User: A lone phenylalanine is the only aromatic residue at this site on a bacterial protein, the molybdopterin synthase sulfur carrier subunit. The binder is a nanobody, numbered sequentially along its chain.

The target: MDKTVHLQYFAILREQRGADRETLTTQAATLRDLYDALAREHGFTLTAAQVRPAVNEAVADWDRAIEDGDRIVFLPPVAGG

The starting binder: QVQLQESGGGLVQAGGSLRLSCAASGRTLSTYNVGWFRQAPGKEREFVATIYGDEGKRYYTDSVKGRFTISRDNAKNTVYLQMNSLKPDDTAVYYCAAVEPKGGYGIGPDDFDYWGQGTQVTVSS

Modelled complex:
Amino acid sequence: MDKTVHLQYFAILREQRGADRETLTTQAATLRDLYDALAREHGFTLTAAQVRPAVNEAVADWDRAIEDGDRIVFLPPVAGG
Amino acid sequence: QVQLQESGGGLVQAGGSLRLSCAASGRTLSTYNVGWFRQAPGKEREFVATIYGDEGKRYYTDSVKGRFTISRDNAKNTVYLQMNSLKPDDTAVYYCAAVEPKGGYGIGPDDFDYWGQGTQVTVSS
């Protein structure tokens, strides 16, 4: 089932994607599936284990199902520390 | 050096409201990422909410989204957590934390450098 999602990218993910925001259609079932597909397509160097996803301003589990209209961000870690 | 002091905790009935304050001294927090964490007895410290220094984006743990609001008043060098519709499960010591942005947006305790001493929130049924 195709779903339209609205992504915003920060920090190194923004640089690697080459865009601040995008809207795309996806058949990915979960946030993890979406991230893995985007990482393969755009060369993200951070793994899902290093990143925390959020949907509609709420932090989510990687196994959360993607729903049509979701506003999705991937929060990269603070360096060091 | 940044020093953080939480205030505004207390005992409140379920369904009630509290506003926590995190006042900073030593440096201005206007560009810092600031977060609220909480720790209930016998549990690990968990993320509640964050407000980022650039752009002012805010994110919440799912269980508080729609009930809690994080905000910043740069003129007072203070970050707030407005807690509405409180539930007994919200009972915890609440901690304010801050970090200069280092190209990251992490929400774990290890992602923050400065911590307050905590303020107790107790929600009775």

How do they meet?

Advisor: All structures and binding effects here are computed, and none are measured. From the binder's CDR2, Y52 and Y59 rest on target L75. From CDR3, Y105 covers that phenylalanine, target F10, while G106 makes a backbone hydrogen bond with target P76. The binder's framework adds F47 against target V59, and Y60 pairs its backbone with target E57 and V59.

User: Relative to the starting binder, would D54->E be expected to raise or lower binding?

Advisor: Lower it, most likely. Binder D54, in CDR2, has no steady target contact, and with the longer glutamate the complex cannot be modelled reliably. The contacts don't explain why. The starting binder remains the running best.

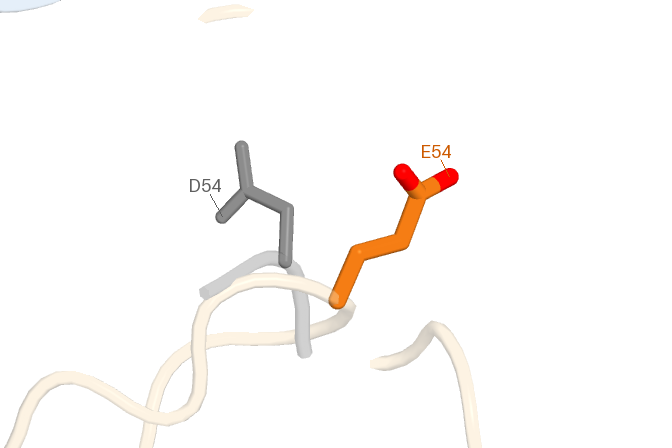
D54->E, with no target residue near enough to draw; close-ups show old side chains in gray, new ones in orange and target residues in blue. Throughout, dashed lines are the polar contacts of just the one model drawn; the discussion ignores those that don't recur across predictions.

User: Does G53->W/K57->S make this a better binder?

Advisor: Yes, by prediction, and it becomes the running best. Both changes are in CDR2. Binder K57 hydrogen-bonds to target Q8 but sits near the like charge of target R21. Serine only grazes target F10, and binder E55 takes over the bond to Q8. Relief of repulsion may help, and position 53 has no steady contact before or after, but neither change is tested alone.

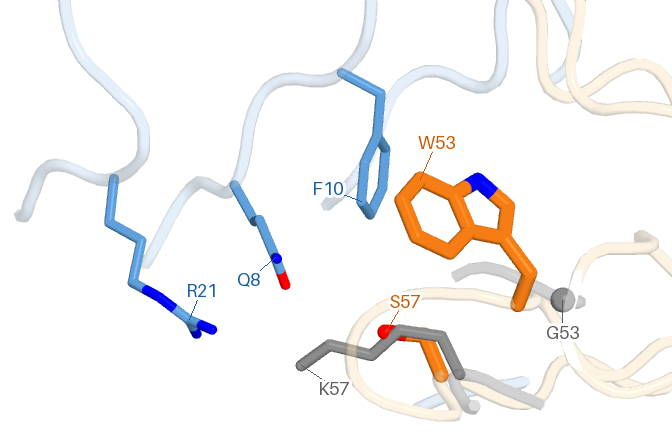
G53->W/K57->S beside target Q8, F10 and R21.

User: How does G106->W alter the interaction?

Advisor: It is predicted to be greatly diminished. Binder G106 lies close enough to target P76 for their backbones to bond, and tryptophan leaves no trustworthy pose. There is probably no room for its rings.

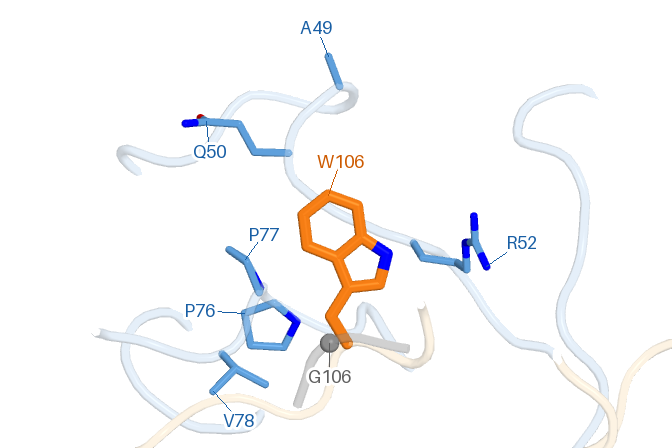
G106->W among target A49, Q50, R52 and P76 to V78.

User: Would G106->L/I107->Y be expected to raise or lower binding?

Advisor: Lower it sharply, the model predicts. These CDR3 neighbours supply the bond to target P76 and packing against target R52 and V59. With both enlarged, the binder finds no convincing placement. Crowding is plausible at either position.

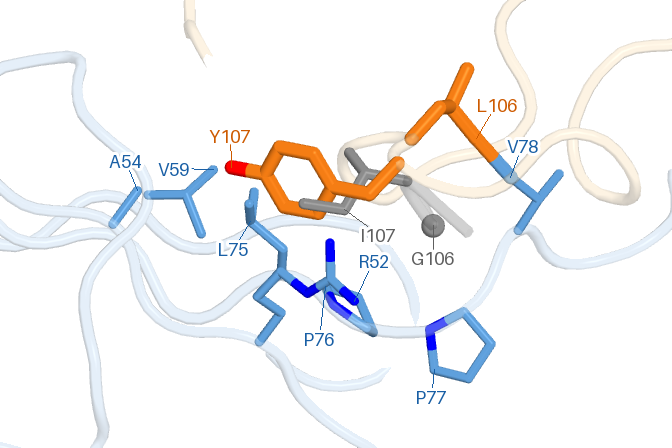
G106->L/I107->Y near target R52, V59, L75 and P76.

User: Is the candidate with R58->Y/D111->N a better binder?

Advisor: No, it is predicted to be far worse. Binder R58, in CDR2, only brushes target E57, while D111, in CDR3, rests against target V78. The candidate gives up both charges and has no dependable pose, so it is unclear which change matters.

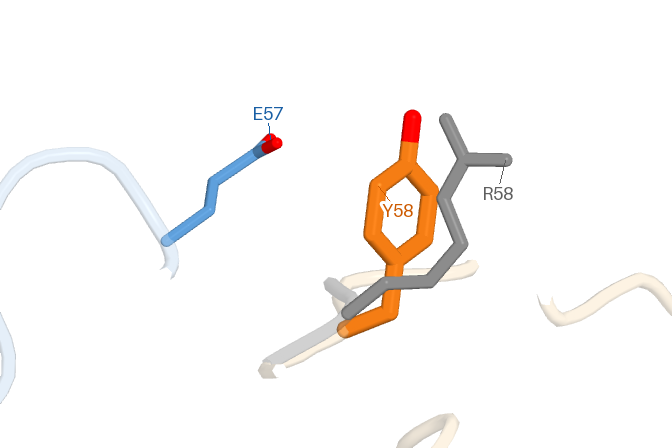
R58->Y beside target E57, with the candidate laid onto the earlier design's pose.

User: What does D54->E/R58->K/G103->R do to the interaction?

Advisor: It enhances it in the model, and this becomes the running best. In CDR3, binder G103 has only glancing contact with target A11 and P77, whereas arginine lies against target V78 and bonds backbone to backbone with A79. Binder E54 now forms a salt bridge with target R14, and K58 skims target E57 much as arginine does.

Elsewhere, binder Y52 gains target F10, and D111 gains a hydrogen bond to the backbone of target V78. Binder E55, K65 and V99 lose contacts with target Q8, E57 and V78 respectively. A firmer hold on the target's tail may explain the gain, though no change is isolated. D54->E fares worse alone on the starting binder, so its value seems to depend on context.

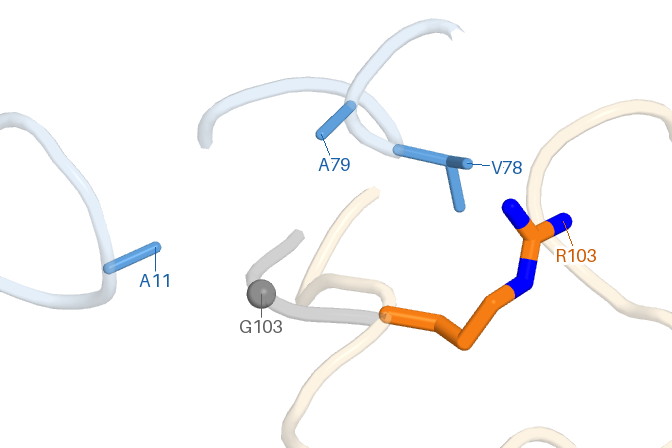
G103->R beside target A11, V78 and A79.

User: Is R103->Y/Y105->D/D111->Q predicted to raise or lower binding?

Advisor: Lower it a great deal, most likely, and no reliable complex emerges. Binder R103 and D111 hold the tail around target V78, and Y105 covers target F10, A11 and P76. Aspartate is a poor chemical match for that nonpolar patch, but any of these changes could contribute.

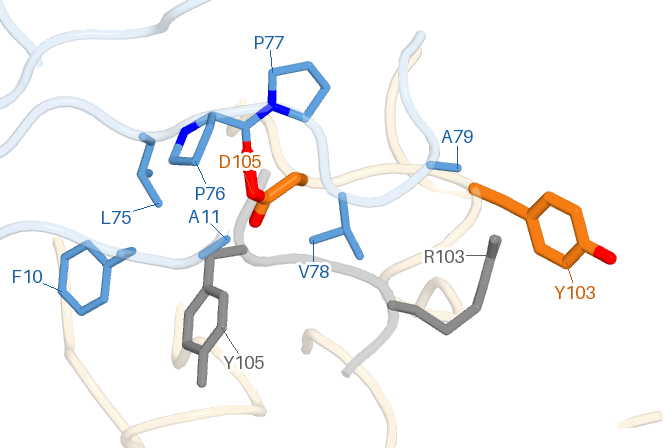
R103->Y/Y105->D near target F10, A11 and L75 to A79.

User: Does Y32->F make a better binder?

Advisor: No, it is predicted to be about the same. This CDR1 position has no steady target contact with or without its hydroxyl. The running best keeps tyrosine.

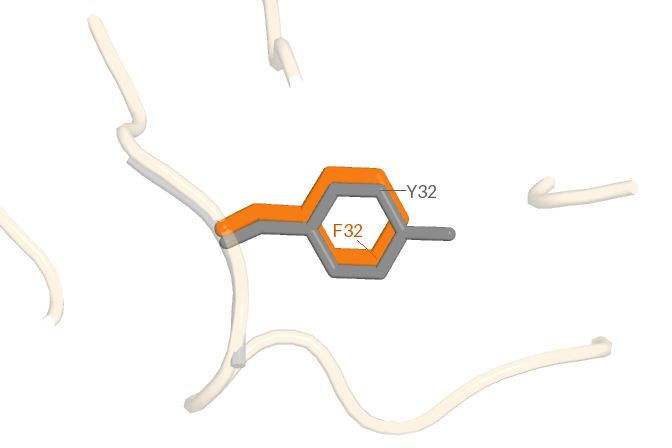
Y32->F, with no target residue near enough to draw.

User: How does Y52->K/E54->Y/Y59->V affect the interaction?

Advisor: It is expected to be much weaker, and the pose becomes uncertain. Binder Y52 packs against target F10 and L75, and Y59 spans target F10, A54, E57, V73 and L75. The candidate removes both rings along with the acid that pairs with target R14, so the blame cannot be divided.

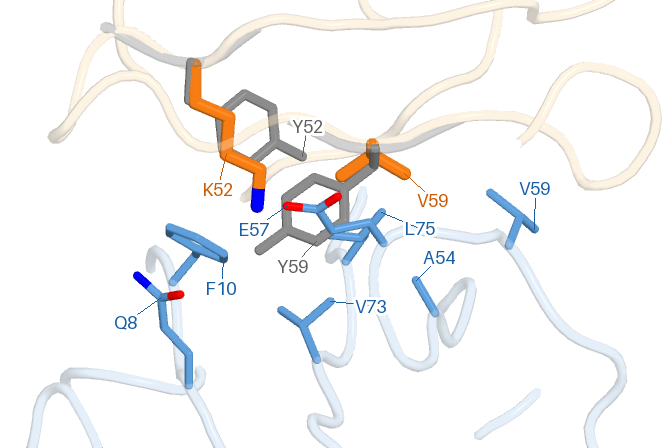
Y52->K/Y59->V near target F10, A54, V73 and L75, laid onto the earlier design's pose.

User: Would Y52->E by itself be expected to raise or lower binding?

Advisor: Lower it steeply, by prediction. Glutamate still touches target F10 but loses L75. Binder Y105 picks up L75 and E55 regains target Q8, apparently without making up the loss. A charged group probably suits this hydrophobic surface much less than a ring does.

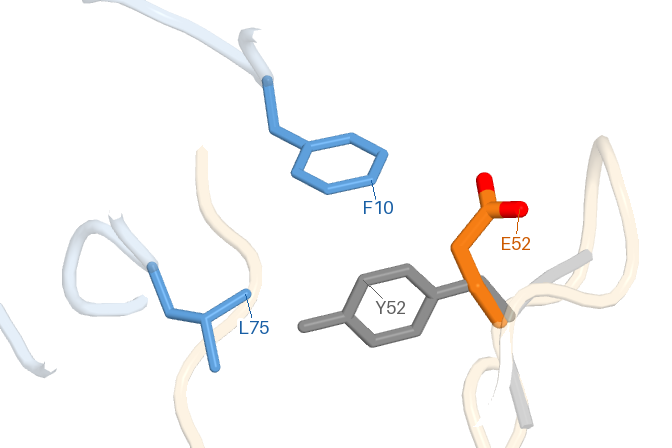
Y52->E beside target F10 and L75.

User: Is Y59->K/I107->Y an improvement?

Advisor: No, it is modelled as far worse, without a credible pose. Binder Y59 and I107 both touch target L75, and I107 also meets target R52 and V59. Putting a charge in place of one and extra bulk in place of the other may spoil that shared packing.

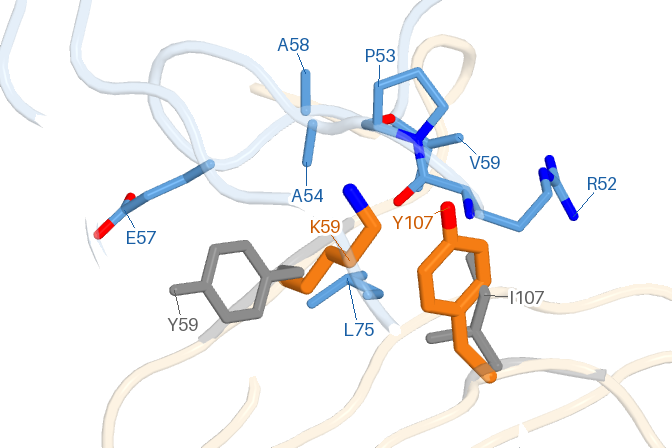
Y59->K/I107->Y near target R52, A54, V59 and L75, laid onto the earlier design's pose.

User: What is the effect of Y59->N alone?

Advisor: The predicted interaction is severely diminished, and the binder has no settled placement. Asparagine is small and polar, so it probably cannot cover target A54, V73 and L75 as tyrosine does. This candidate isolates position 59 and suggests that its broad side chain matters.

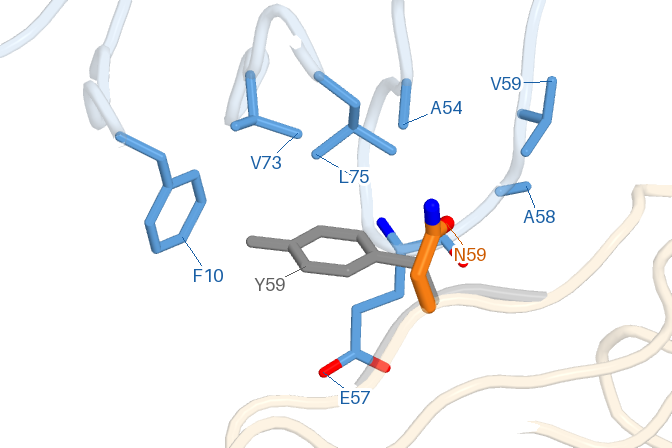
Y59->N near target F10, A54, E57, V73 and L75, laid onto the earlier design's pose.

User: Would D111->K be expected to raise or lower binding?

Advisor: Lower it greatly, most likely. Binder D111 packs against target V78 and hydrogen-bonds to its backbone. Lysine is longer, oppositely charged and unable to accept a hydrogen bond with its side chain, which may be why no dependable pose remains.

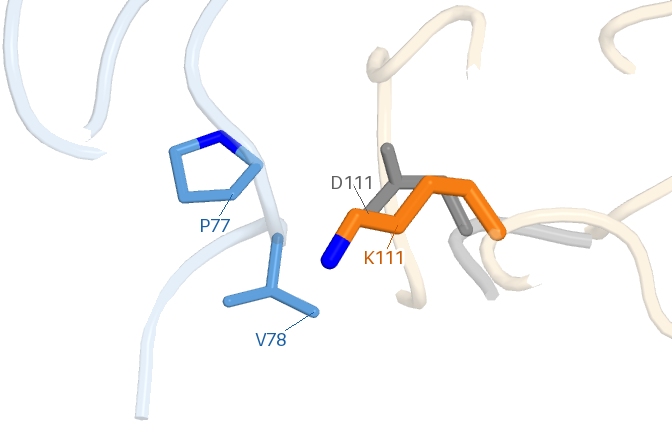
D111->K beside target P77 and V78.

User: Does E54->Q/I107->Q/D111->M give a better binder?

Advisor: No, a far worse one by prediction, with its position on the target unresolved. The binder loses the charge facing target R14, the nonpolar side chain against target V59 and L75, and the aspartate at target V78. Each loss could hurt.

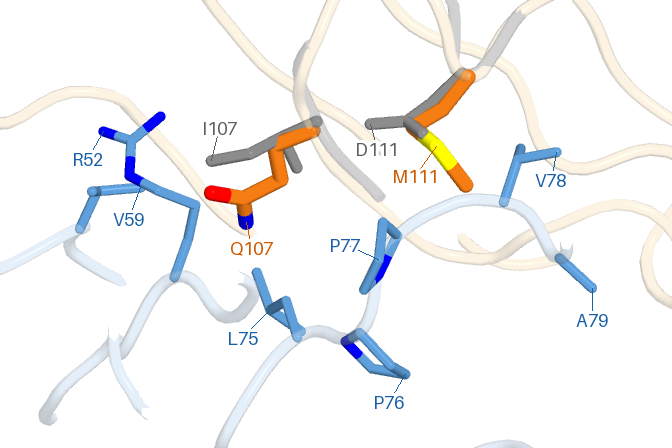
I107->Q/D111->M near target R52, V59, L75 and V78, laid onto the earlier design's pose.

User: How does G106->S change the interaction?

Advisor: It is greatly diminished in the model. Serine touches target V78, but the backbone bond to P76 disappears. Binder Y52 and Y59 both lose target F10, and binder E55 shifts from target R21 to R14 and F10. A regained salt bridge between binder K65 and target E57 does not compensate. Together with the tryptophan result, this suggests that even a small side chain disturbs the close fit of glycine.

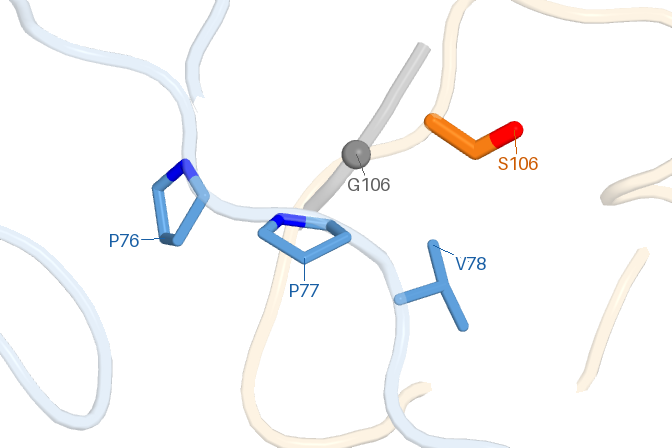
G106->S beside target P76, P77 and V78.

User: Is Y52->D/S57->R/I107->L predicted to raise or lower binding?

Advisor: Lower it by a wide margin, most likely, and the pose is unreliable. The candidate puts an acid where binder Y52 meets target F10 and L75, restores a positive charge at binder position 57 near target Q8, and reshapes the side chain against target V59. The acid echoes Y52->E, but the causes cannot be separated.

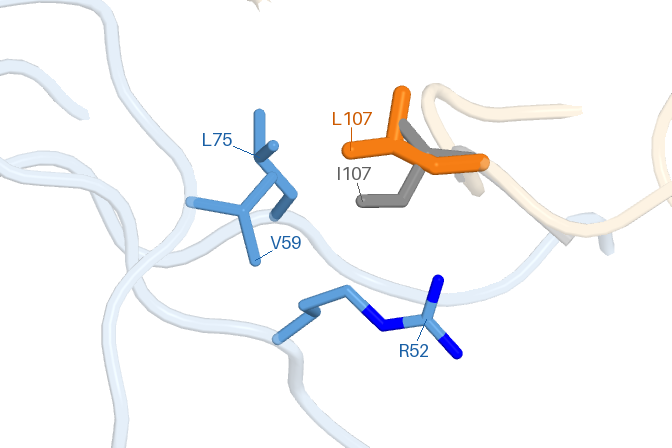
I107->L beside target R52, V59 and L75.

User: Does Y52->F make this a better binder?

Advisor: Yes, it is predicted to, and it becomes the running best. Phenylalanine keeps the packing against target F10 and L75. Binder K65 regains its salt bridge with target E57, while binder Y59 loses target F10. The ring seems to be the useful part, and dropping the hydroxyl may suit these nonpolar neighbours.

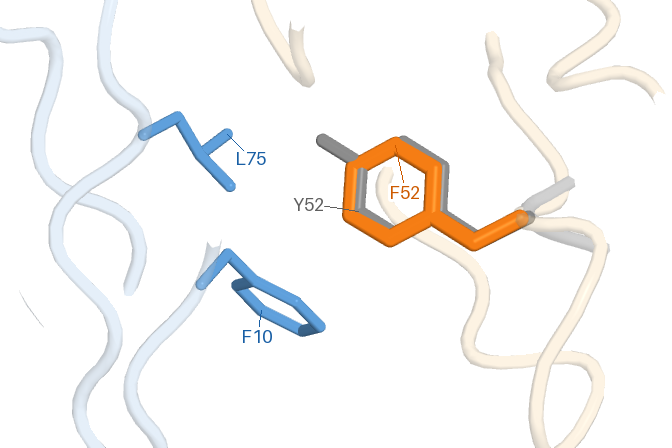
Y52->F beside target F10 and L75.

User: How does Y105->L alter the interaction?

Advisor: It is expected to be much diminished. Leucine keeps target F10 and makes a backbone hydrogen bond with P76, but it loses A11, and binder F52 loses its own contact with F10. Being hydrophobic is apparently not enough here, and the broad, flat ring may be needed.

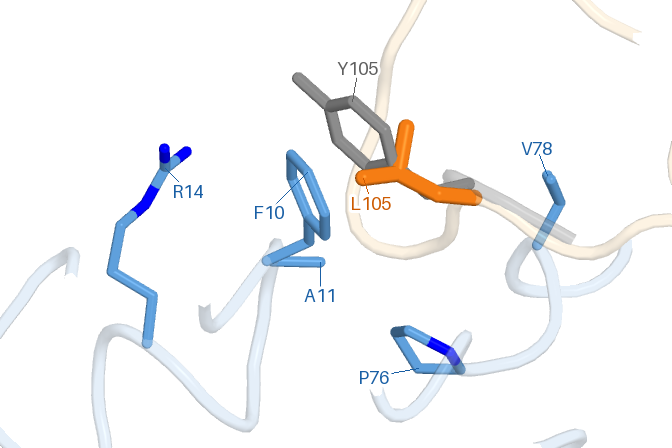
Y105->L near target F10, A11, R14, P76 and V78.

User: Would R103->I/Y105->R be expected to raise or lower binding?

Advisor: Lower it heavily, the model predicts, with no convincing complex. In the running best, binder R103 hydrogen-bonds to the backbone of target A79 and G80, which an isoleucine side chain cannot do. Arginine also replaces the ring over target F10 and A11. Either change could be responsible.

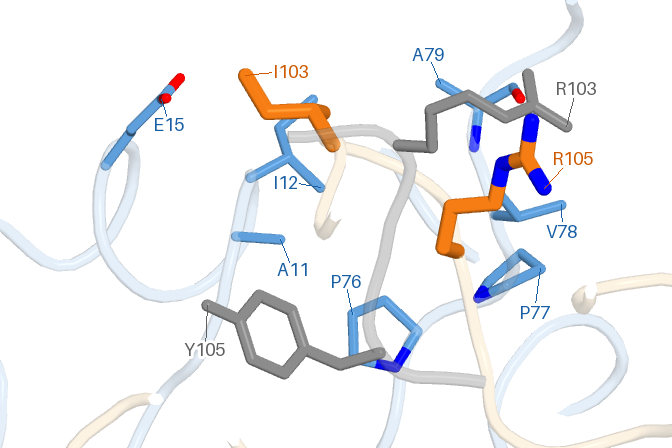
R103->I/Y105->R near target A11, I12, E15 and P76 to A79, laid onto the earlier design's pose.

User: Which design is best overall?

Advisor: The one carrying Y52->F/G53->W/D54->E/K57->S/R58->K/G103->R. It is predicted to bind far better than the starting binder, and its interface is modelled with confidence.

Its sequence: QVQLQESGGGLVQAGGSLRLSCAASGRTLSTYNVGWFRQAPGKEREFVATIFWEEGSKYYTDSVKGRFTISRDNAKNTVYLQMNSLKPDDTAVYYCAAVEPKRGYGIGPDDFDYWGQGTQVTVSS

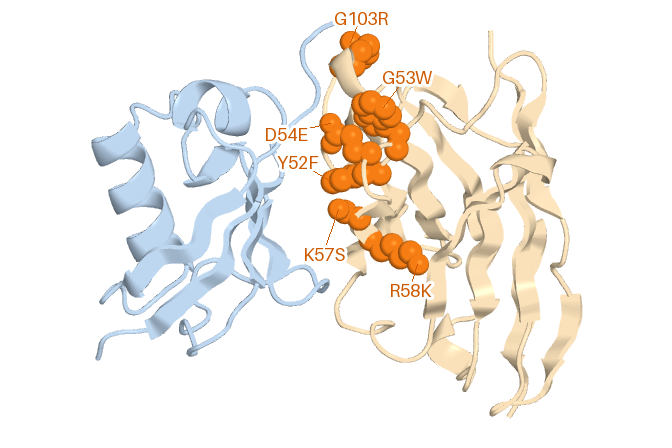
The final complex, with the target pale blue, the binder pale orange and side chains that differ from the start as orange spheres.

User: What does this target want from a binder?

Advisor: The predictions favor aromatic rings over its hydrophobic face: binder F52 on target F10 and L75, Y59 on target A54 and V73, and Y105 on target F10 and A11. Binder I107 adds nonpolar packing against target V59 and L75, though it is never varied alone.

Along the target's tail, they favor glycine at binder position 106 for the backbone bond to target P76, and aspartate at 111 against target V78. The best design also has R103 bonding to the tail, acidic E54 and E55 facing target R14 and R21, and a neutral S57, although the evidence does not single out any of these. Binder F47, Y60 and K65 provide framework support around target E57 to V59.

The predictions argue against any side chain at binder position 106, an acid at 52, a positive charge at 111, and smaller or charged replacements for the rings at 59 and 105.